Q: The target is a NifU N-terminal domain-containing protein from Fundidesulfovibrio, and the sequence may be one domain of it. The binder is a 66-residue minibinder.
Target sequence: MSTRVKDSFAQLIRPVDNFNAEGVHGCTTCKKAITLQLRIVDEKVEEAGGKAEGCFYSRQCLAALISMIKGMSIYDLYPMTNADLRPHLAVVKDDYDCDVFTIGALKLALRDYEKKMAA
Starting binder sequence: MSRRRRRFLRRLPELKRLWRRAARGENIDEAELRRLKRNFPRLYEVVVKYRNKGKNHEFRRRYRFP

In silico complex, binder last:
Amino acid sequence: MSTRVKDSFAQLIRPVDNFNAEGVHGCTTCKKAITLQLRIVDEKVEEAGGKAEGCFYSRQCLAALISMIKGMSIYDLYPMTNADLRPHLAVVKDDYDCDVFTIGALKLALRDYEKKMAA
Amino acid sequence: MSRRRRRFLRRLPELKRLWRRAARGENIDEAELRRLKRNFPRLYEVVVKYRNKGKNHEFRRRYRFP
């Protein structure tokens, strides 16, 4: 069977070459973590990607975030929350925290970027 | 350290201080906003965006820092 189409998340959720910001949130020992990677150039997100091992909802959340933030000024990233993410999700599952954890990965990526900029 | 790095590190604390207040619906002095617009127009745009969002009661109730 050669007619299967790659899911759309796979095109967005890809490793980022020469990333200068990375955030990992979730259970790394059980391989259920959400990883966000950014290459920030001239205070803008030039490229965004990462990896998510887990259910459809966590992959949807990460893909939506990646899609939203490409080309954005990093100053727009700092105040983002799951409330900003939710309108971009085709399916919202209120019982799950994957949207919050995805924003957590962004927050950690921004902290990583700050440390590298200060070094 | 590059000029770009120094500029970023100087601007970031101002952004963090003001956008949190704005998002919570707190008043921000108009003179402070004018100074921000003049000196840091990109940060001004973000602060105004979250001030507008923070006028909404539902947004304030649901807004959580990650």
């Amino acid at each position: 069977m050669s007619t299967r189409v790659k899911d759309s998340f796979a095109q967005l959720i890809r490793p980022v070459d020469n990333f200068n910001a990375e955030g990992v949130h979730g259970c790394t020992t059980c391989k259920k973590a959400i990883t966000l990677q950014l290459r920030i150039v001239d205070e803008k997100v030039e490229e965004a990607g990462g990896k998510a091992e887990g259910c459809f909802y966590s992959r949807q959340c990460l893909a939506a975030l990646i899609s939203m933030i490409k080309g954005m000024s990093i100053y727009d990233l700092y105040p983002m929350t799951n409330a900003d993410l939710r309108p971009h999700l085709a399916v919202v599952k209120d019982d799950y925290d994957c949207d919050v954890f995805t924003i957590g990965a962004l927050k950690l990526a921004l902290r990583d970027y700050e440390k590298k900029m200060a070094a | 350290m590059s000029r770009r790095r120094r500029r970023f590190l100087r601007r970031l604390p101002e952004l963090k201080r003001l956008w949190r207040r704005a998002a919570r619906g707190e008043n921000i002095d108009e003179a402070e906003l004018r100074r921000l617009k003049r000196n840091f127009p990109r940060l001004y745009e973000v602060v105004v965006k979250y001030r507008n969002k923070g006028k909404n009661h539902e947004f304030r109730r649901r807004y959580r820092f990650p």
What is this target, and what does the binder face on it?

A: NifU is a scaffold on which iron-sulfur clusters are assembled. The site is a greasy, largely aromatic patch ringed by acid. On the target's helices, I74, Y75, Y78, Y113 and M117 offer hydrophobic surface, with P79 in a loop beside them. D42, E43, D76 and E114 bring negative charge, and K107 is a positive spot at one side. Both the complexes and the verdicts on binding come from computation, not from the bench.

The starting binder mostly uses its first helix. F8, L12, L15 and W19 cover the greasy patch, while R4, R11 and K16 form salt bridges with the target's D42, E43 and E114. The third helix adds L43 and V46, and the C-terminal tail adds Y63 and P66.

Q: Start with L9M, on the first helix, where L9 rests on the target's A118. Would it likely compromise the hold of the binder on the target?

A: Unlikely; the predicted hold stays about the same, so the starting design remains the current lead. M9 trades the A118 contact for light touches on E114 and M117. One flexible greasy side chain replaces another, which probably explains the small effect.

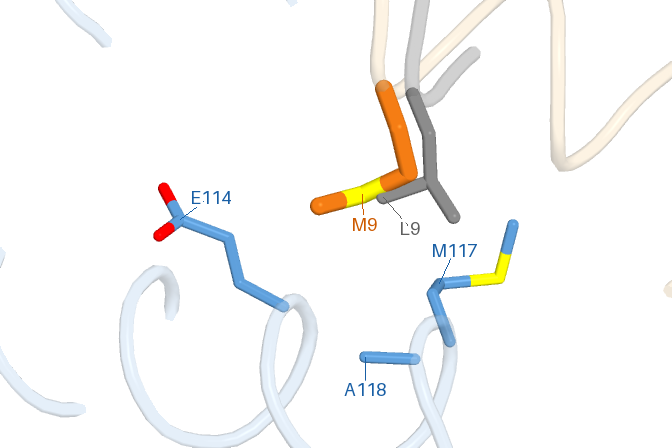
L9M, with the old side chain in gray, the new one in orange and the target's E114, M117 and A118 in blue. Here and below, any dashes link polar atoms that lie close in one sampled model; the text counts only contacts that most of the models share.

Q: What consequence does K16Y+W19V, also on the first helix, have for the binding of the binder to the target?

A: Binding is predicted to become weaker, and the current lead stands. K16 had packed on the target's Y78 and paired with E114, while W19 covered Y78 and P79. The model finds no reliable placement for the variant. Losing a positive charge beside E114 and a broad aromatic ring together may be the cause, but the pair can't show which mutation matters more.

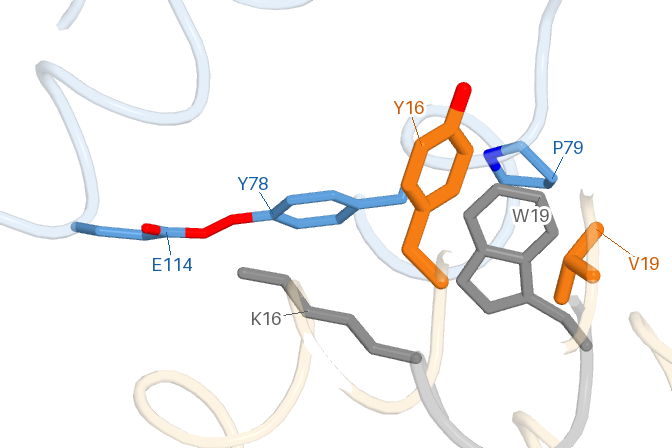
K16Y+W19V, with the target's Y78, P79 and E114.

Q: L12 sits mid-helix against the target's Y78 and E114. Tell me whether the L12E variant gains or loses affinity for the target.

A: It loses affinity, by prediction, and isn't carried forward. The modelled interface is no longer dependable. Glutamate brings a negative charge to a spot beside the target's own E114, so repulsion is a likely reason.

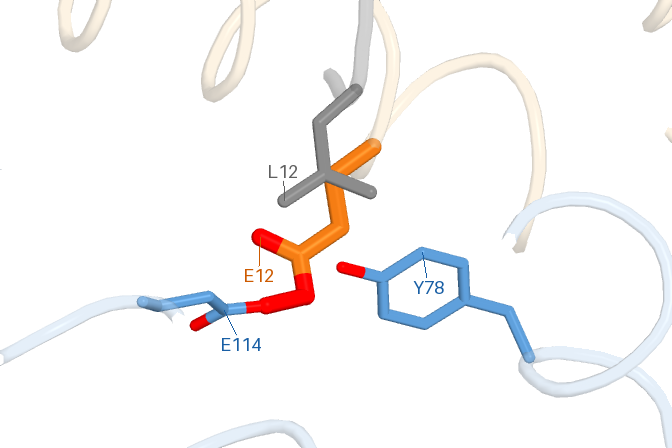
L12E, with the target's Y78 and E114.

Q: Now an aromatic at the same position: L12Y. Does this variant hold on to the target more tightly?

A: Seemingly not; its grip is predicted to loosen, and the current lead is kept. Again the model can't settle on an interface. Tyrosine is bulkier than leucine, so it may simply not fit between the binder's helix and the target.

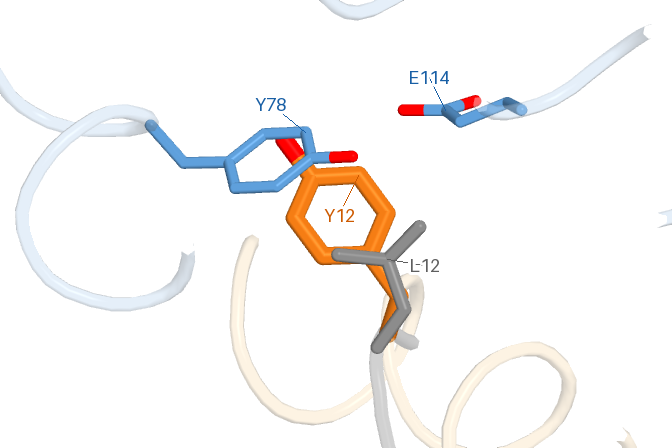
L12Y laid onto the earlier design's pose, with the target's Y78 and E114.

Q: Move to the third helix, where R42 lies near the target's K44. Would R42I likely compromise the hold?

A: Unlikely; the hold is predicted to tighten, and R42I becomes part of the current lead. R42 had faced a like charge at K44. I42 instead packs on the target's Y75, though W19 gives up its contact with Y78. Swapping a repelled charge for a greasy side chain plausibly accounts for the gain.

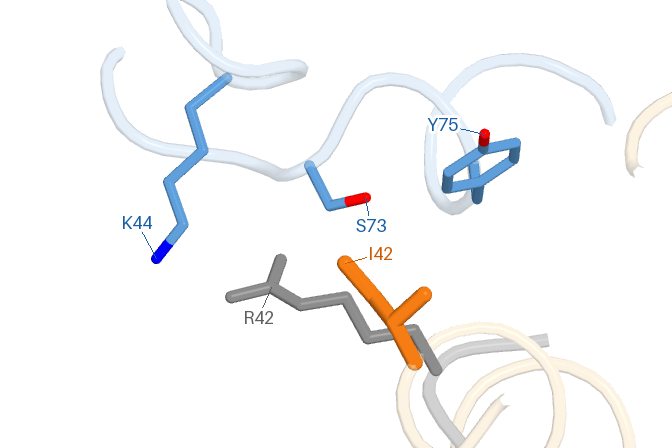
R42I, with the target's K44, S73 and Y75.

Q: With I42 in place, L12Y can be tried again. What consequence does it have for binding now?

A: Binding is predicted to become much weaker, so leucine stays at position 12. The contacts L12 made with the target's Y78 and E114 have no trustworthy replacement. The extra bulk of tyrosine remains a reasonable suspect, and the new neighbor at position 42 doesn't rescue it.

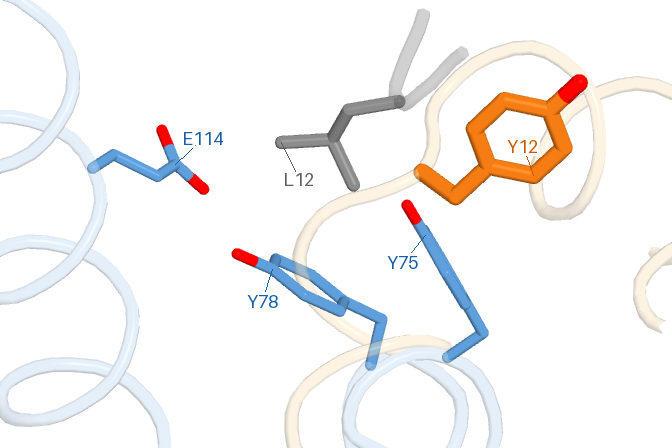
L12Y laid onto the earlier design's pose, with the target's Y75, Y78 and E114.

Q: F8, on the first helix, touches the target's I74, Y75, Y113, E114 and M117. Tell me whether the F8N variant gains or loses affinity.

A: It loses a great deal of affinity, by prediction, and is dropped. The modelled interface falls apart. Asparagine is small and polar, so it probably can't fill the greasy pocket that the phenyl ring occupied.

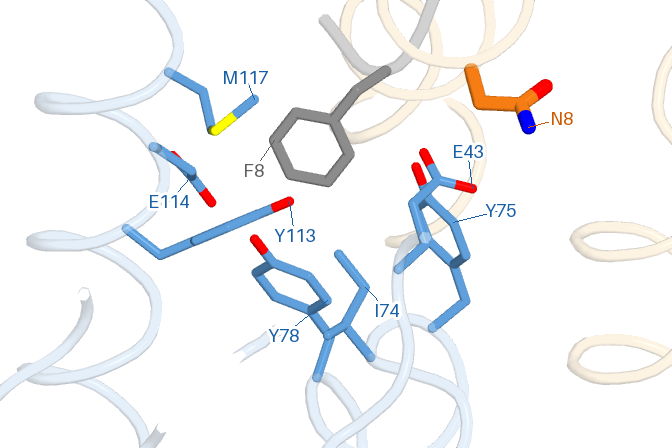
F8N, with the target's E43, I74, Y75, Y78, Y113, E114 and M117.

Q: Next, M1Q+L15M. M1 is at the loose N-terminus with no steady target contact; L15 packs on the target's Y75 and Y78. Does this variant hold on more tightly?

A: Seemingly yes, according to the model, and both mutations join the current lead. M15 keeps both tyrosine contacts, and Q1 still touches nothing steadily. Elsewhere L9 reaches M117 and W19 regains Y78, while I42 and L43 lose Y75. Methionine's flexibility may help it fit among the rings, but the two mutations came together, so neither can claim the gain.

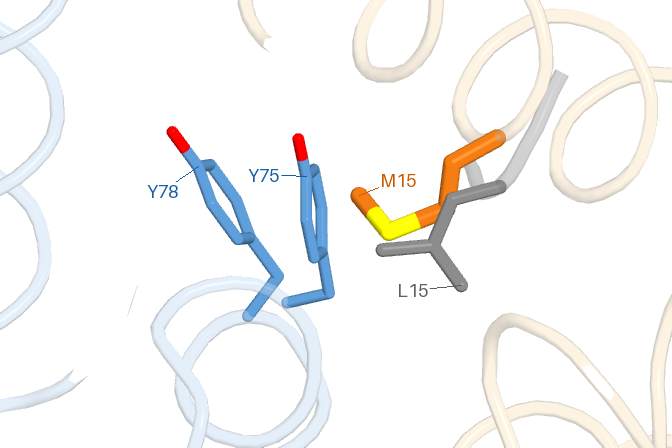
L15M, with the target's Y75 and Y78.

Q: R5 packs on the target's M117, and its side chain hydrogen-bonds to the backbone of M117 and A119. F65, in the tail, has no steady contact. Would R5V+F65L likely compromise the hold?

A: Yes, the prediction is that it does so severely, and the current lead is unchanged. No dependable interface remains. Valine can't make the hydrogen bonds that R5 made, which may explain much of the loss, though a part played by F65L can't be excluded.

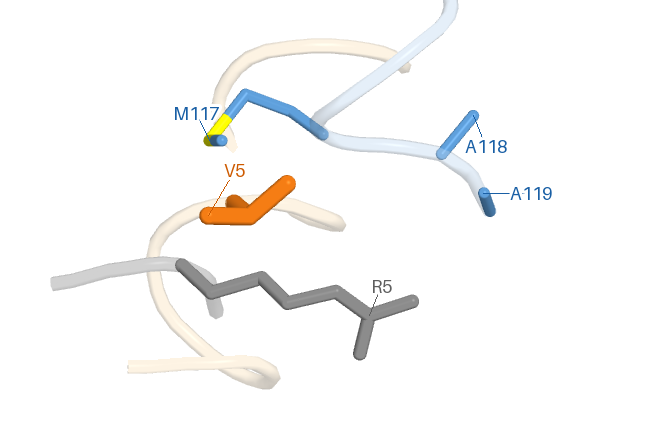
R5V, with the target's M117, A118 and A119.

Q: What consequence does R64P, in the C-terminal tail, have for binding? R64 makes no steady contact.

A: Binding is predicted to become stronger, and P64 is carried forward. The new proline only grazes the target's K107, while nearby P66 now packs on Y78. Removing a positive charge from the neighborhood of a lysine may help.

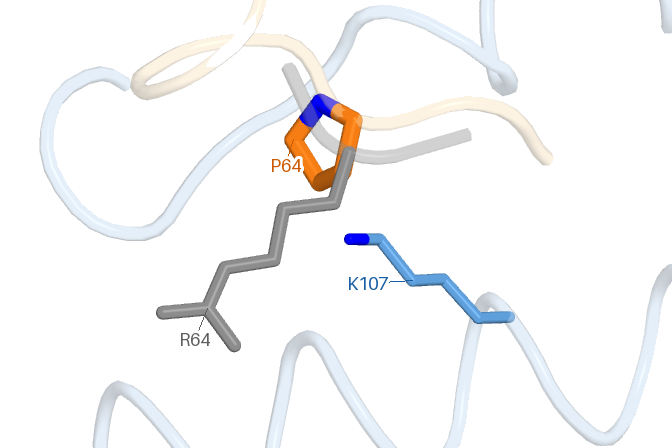
R64P, with the target's K107.

Q: R11 pairs with the target's E43 and packs on Y75. Tell me whether the R11L variant gains or loses affinity.

A: It is predicted to lose a great deal, and R11 stays. L11 still packs on Y75, but the salt bridge is gone and the whole pose shifts. I42 and V46 pick up contacts with Y75, yet these don't make up for it. Losing a positive charge near an acidic patch is the likeliest reason.

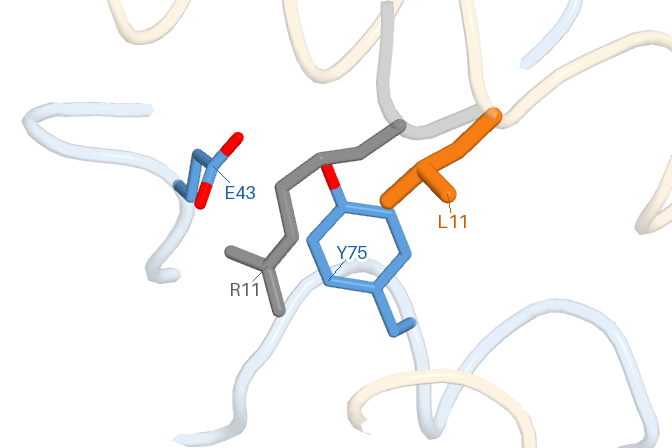
R11L, with the target's E43 and Y75.

Q: Does the L12V+D29S variant hold on to the target more tightly? L12 packs on the target's Y75, Y78 and E114; D29 is in a loop away from the target.

A: Seemingly yes, by prediction, and the pair enters the current lead. V12 keeps Y78 and E114 but lets go of Y75. L43 gains P79, while R11 loses its salt bridge with E43 and M15 its contact with Y75. The contacts don't clearly explain the gain, and it can't be divided between the two mutations. Valine at least keeps position 12 greasy and compact.

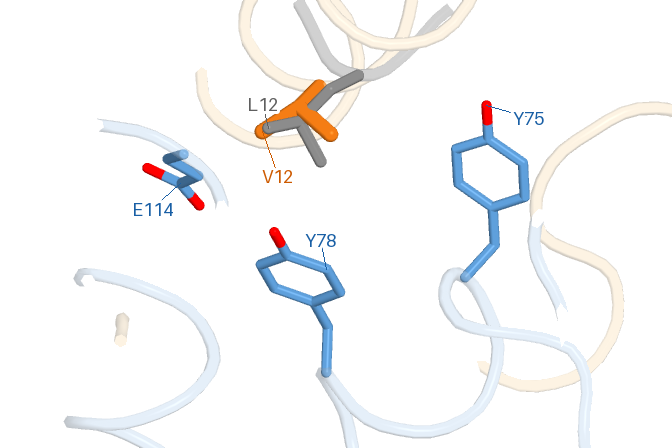
L12V, with the target's Y75, Y78 and E114.

Q: Would K16R+H57E likely compromise the hold? K16 pairs with the target's E114, and H57, on the last helix, has no steady contact.

A: Yes, severely, in the model's view, so neither mutation is kept. R16 still pairs with E114, but it also lies against the target's R111, a like charge. That repulsion may be costly, although H57E changed at the same time.

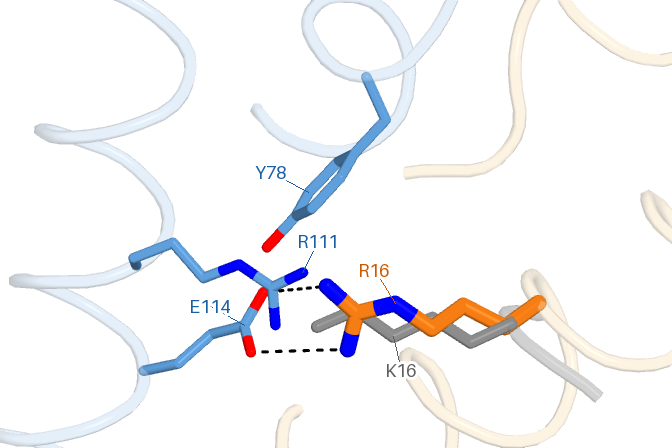
K16R, with the target's Y78, R111 and E114.

Q: What consequence does L9Y+R11L have for binding? L9 packs on the target's M117 and A118, and R11 on Y75.

A: Binding is predicted to become far weaker, and the current lead holds its place. No reliable interface survives. R11L was also heavily penalized alone in an earlier lead, so the lost charge may be enough to explain this. Whether L9Y does harm of its own stays open.

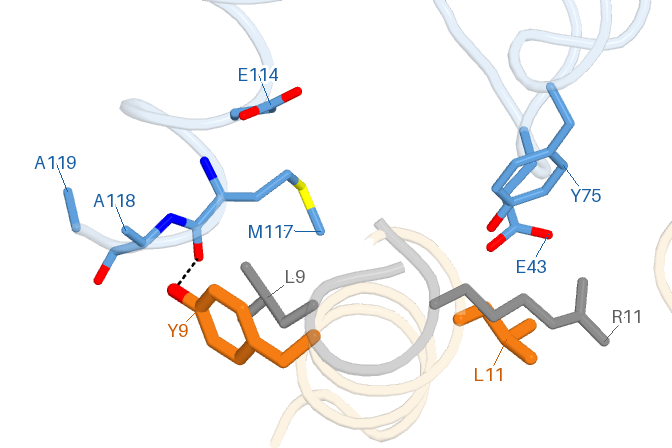
L9Y+R11L, with the target's E43, Y75, E114, M117, A118 and A119.

Q: Take K16R without H57E. Tell me whether this variant gains or loses affinity.

A: It loses a lot, by prediction, so K16 remains. The salt bridge with E114 is again kept and R16 again sits by the target's R111, while W19 loses Y78. The arginine is therefore damaging without any help from H57E, and crowding of like charges fits both results.

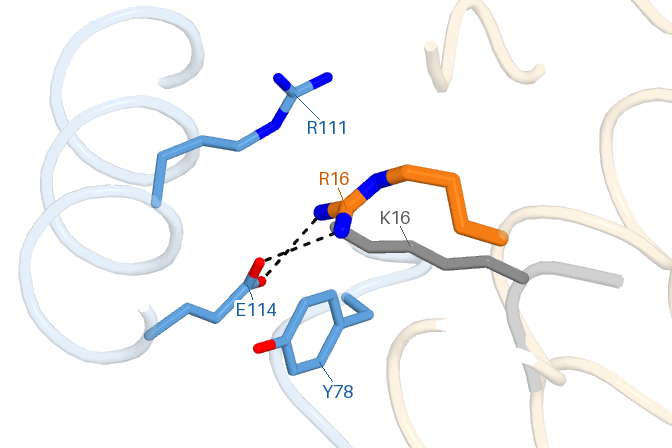
K16R, with the target's Y78, R111 and E114.

Q: P13 is on the first helix but has no steady target contact. Does the P13A variant hold on more tightly?

A: Seemingly not; its predicted grip stays about the same, and P13 is retained. R11 regains its salt bridge with E43, but R4 stops packing on D42 and R5 loses its bond to the M117 backbone. A position that doesn't touch the target would be expected to matter little.

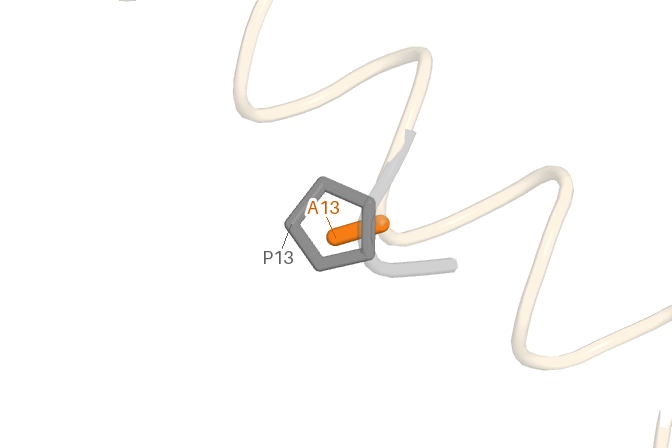
P13A, with no target residue close enough to be drawn.

Q: Y63, in the tail, packs on the target's T81. Would Y63F likely compromise the hold?

A: Yes, and badly, the model suggests, so the tyrosine stays. F63 has no steady contact, and L43 also loses P79. The only chemical change is the missing hydroxyl, so its polar character probably matters here.

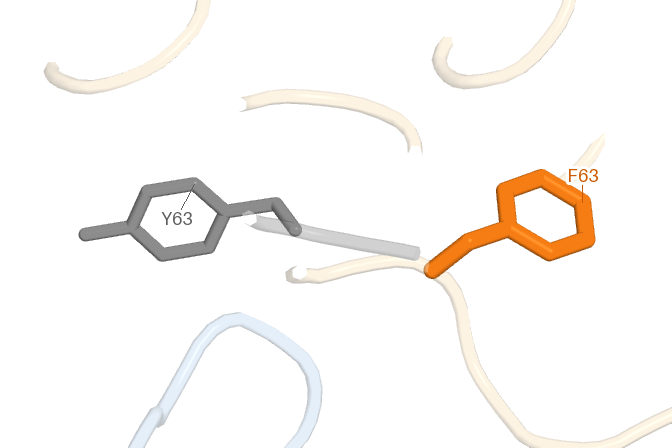
Y63F, with the old binder laid onto the new pose and no target residue close enough to be drawn.

Q: What consequence does A31G have for binding? A31 is on the second helix, away from the target.

A: Practically none is predicted, and the current lead is left as it was. Neither residue touches the target, which fits the flat result.

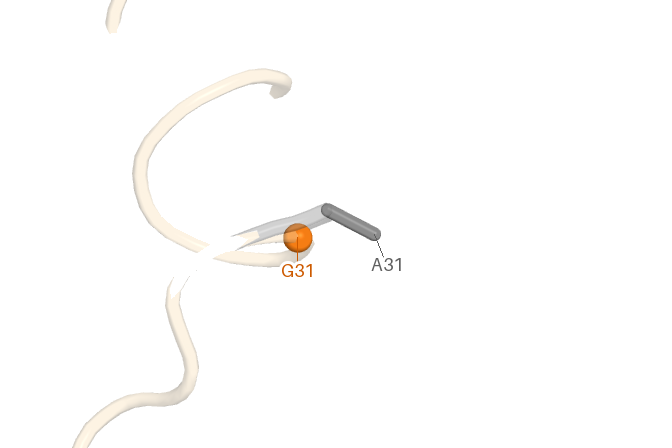
A31G, with no target residue close enough to be drawn.

Q: Which design is the best overall, then?

A: The one carrying M1Q, L12V, L15M, D29S, R42I and R64P, which is predicted to bind far better than the start.
Best design sequence: QSRRRRRFLRRVPEMKRLWRRAARGENISEAELRRLKRNFPILYEVVVKYRNKGKNHEFRRRYPFP

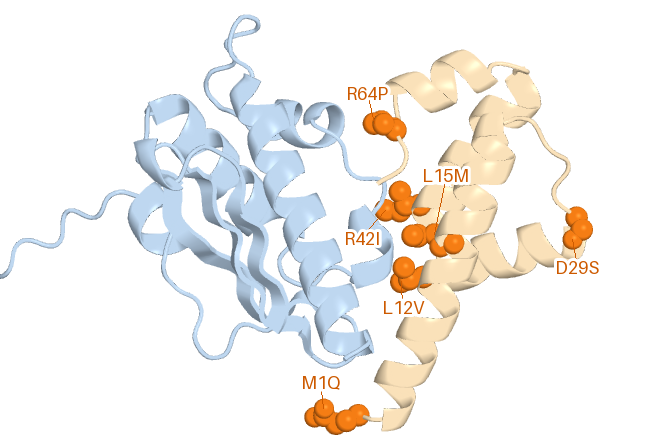
The whole final complex, with the target in pale blue, the binder in pale orange and the side chains that differ from the start as orange spheres.

Q: What does this target want from a binder?

A: The predictions favor a first helix that is greasy in the middle and positive around it. Position 8 wants a large hydrophobic ring against I74, Y75, Y113 and M117, not a small polar group. Position 12 wants something greasy and compact: leucine and valine both serve, while glutamate and tyrosine fail. Position 9 accepts leucine or methionine, and position 15 appears to accept either as well.

Charge has to be placed with care. R11 near E43 is worth keeping, and R4 and R7 also pair with the acidic loop. At position 16, lysine suits E114, whereas arginine comes too close to the target's R111. R5 probably earns its place through the backbone of M117 and A119, though it was only tested alongside F65L. W19, likewise changed only in company, covers Y78 and P79.

On the third helix, position 42 favors a greasy side chain over a positive one near K44. In the tail, keep the tyrosine at 63, and prefer proline to arginine at 64, near K107. Avoid negative charge facing E114, extra positive charge beside K44, K107 or R111, and bulk at position 12. All of this is what the model favors; whether any of these designs truly binds remains unknown.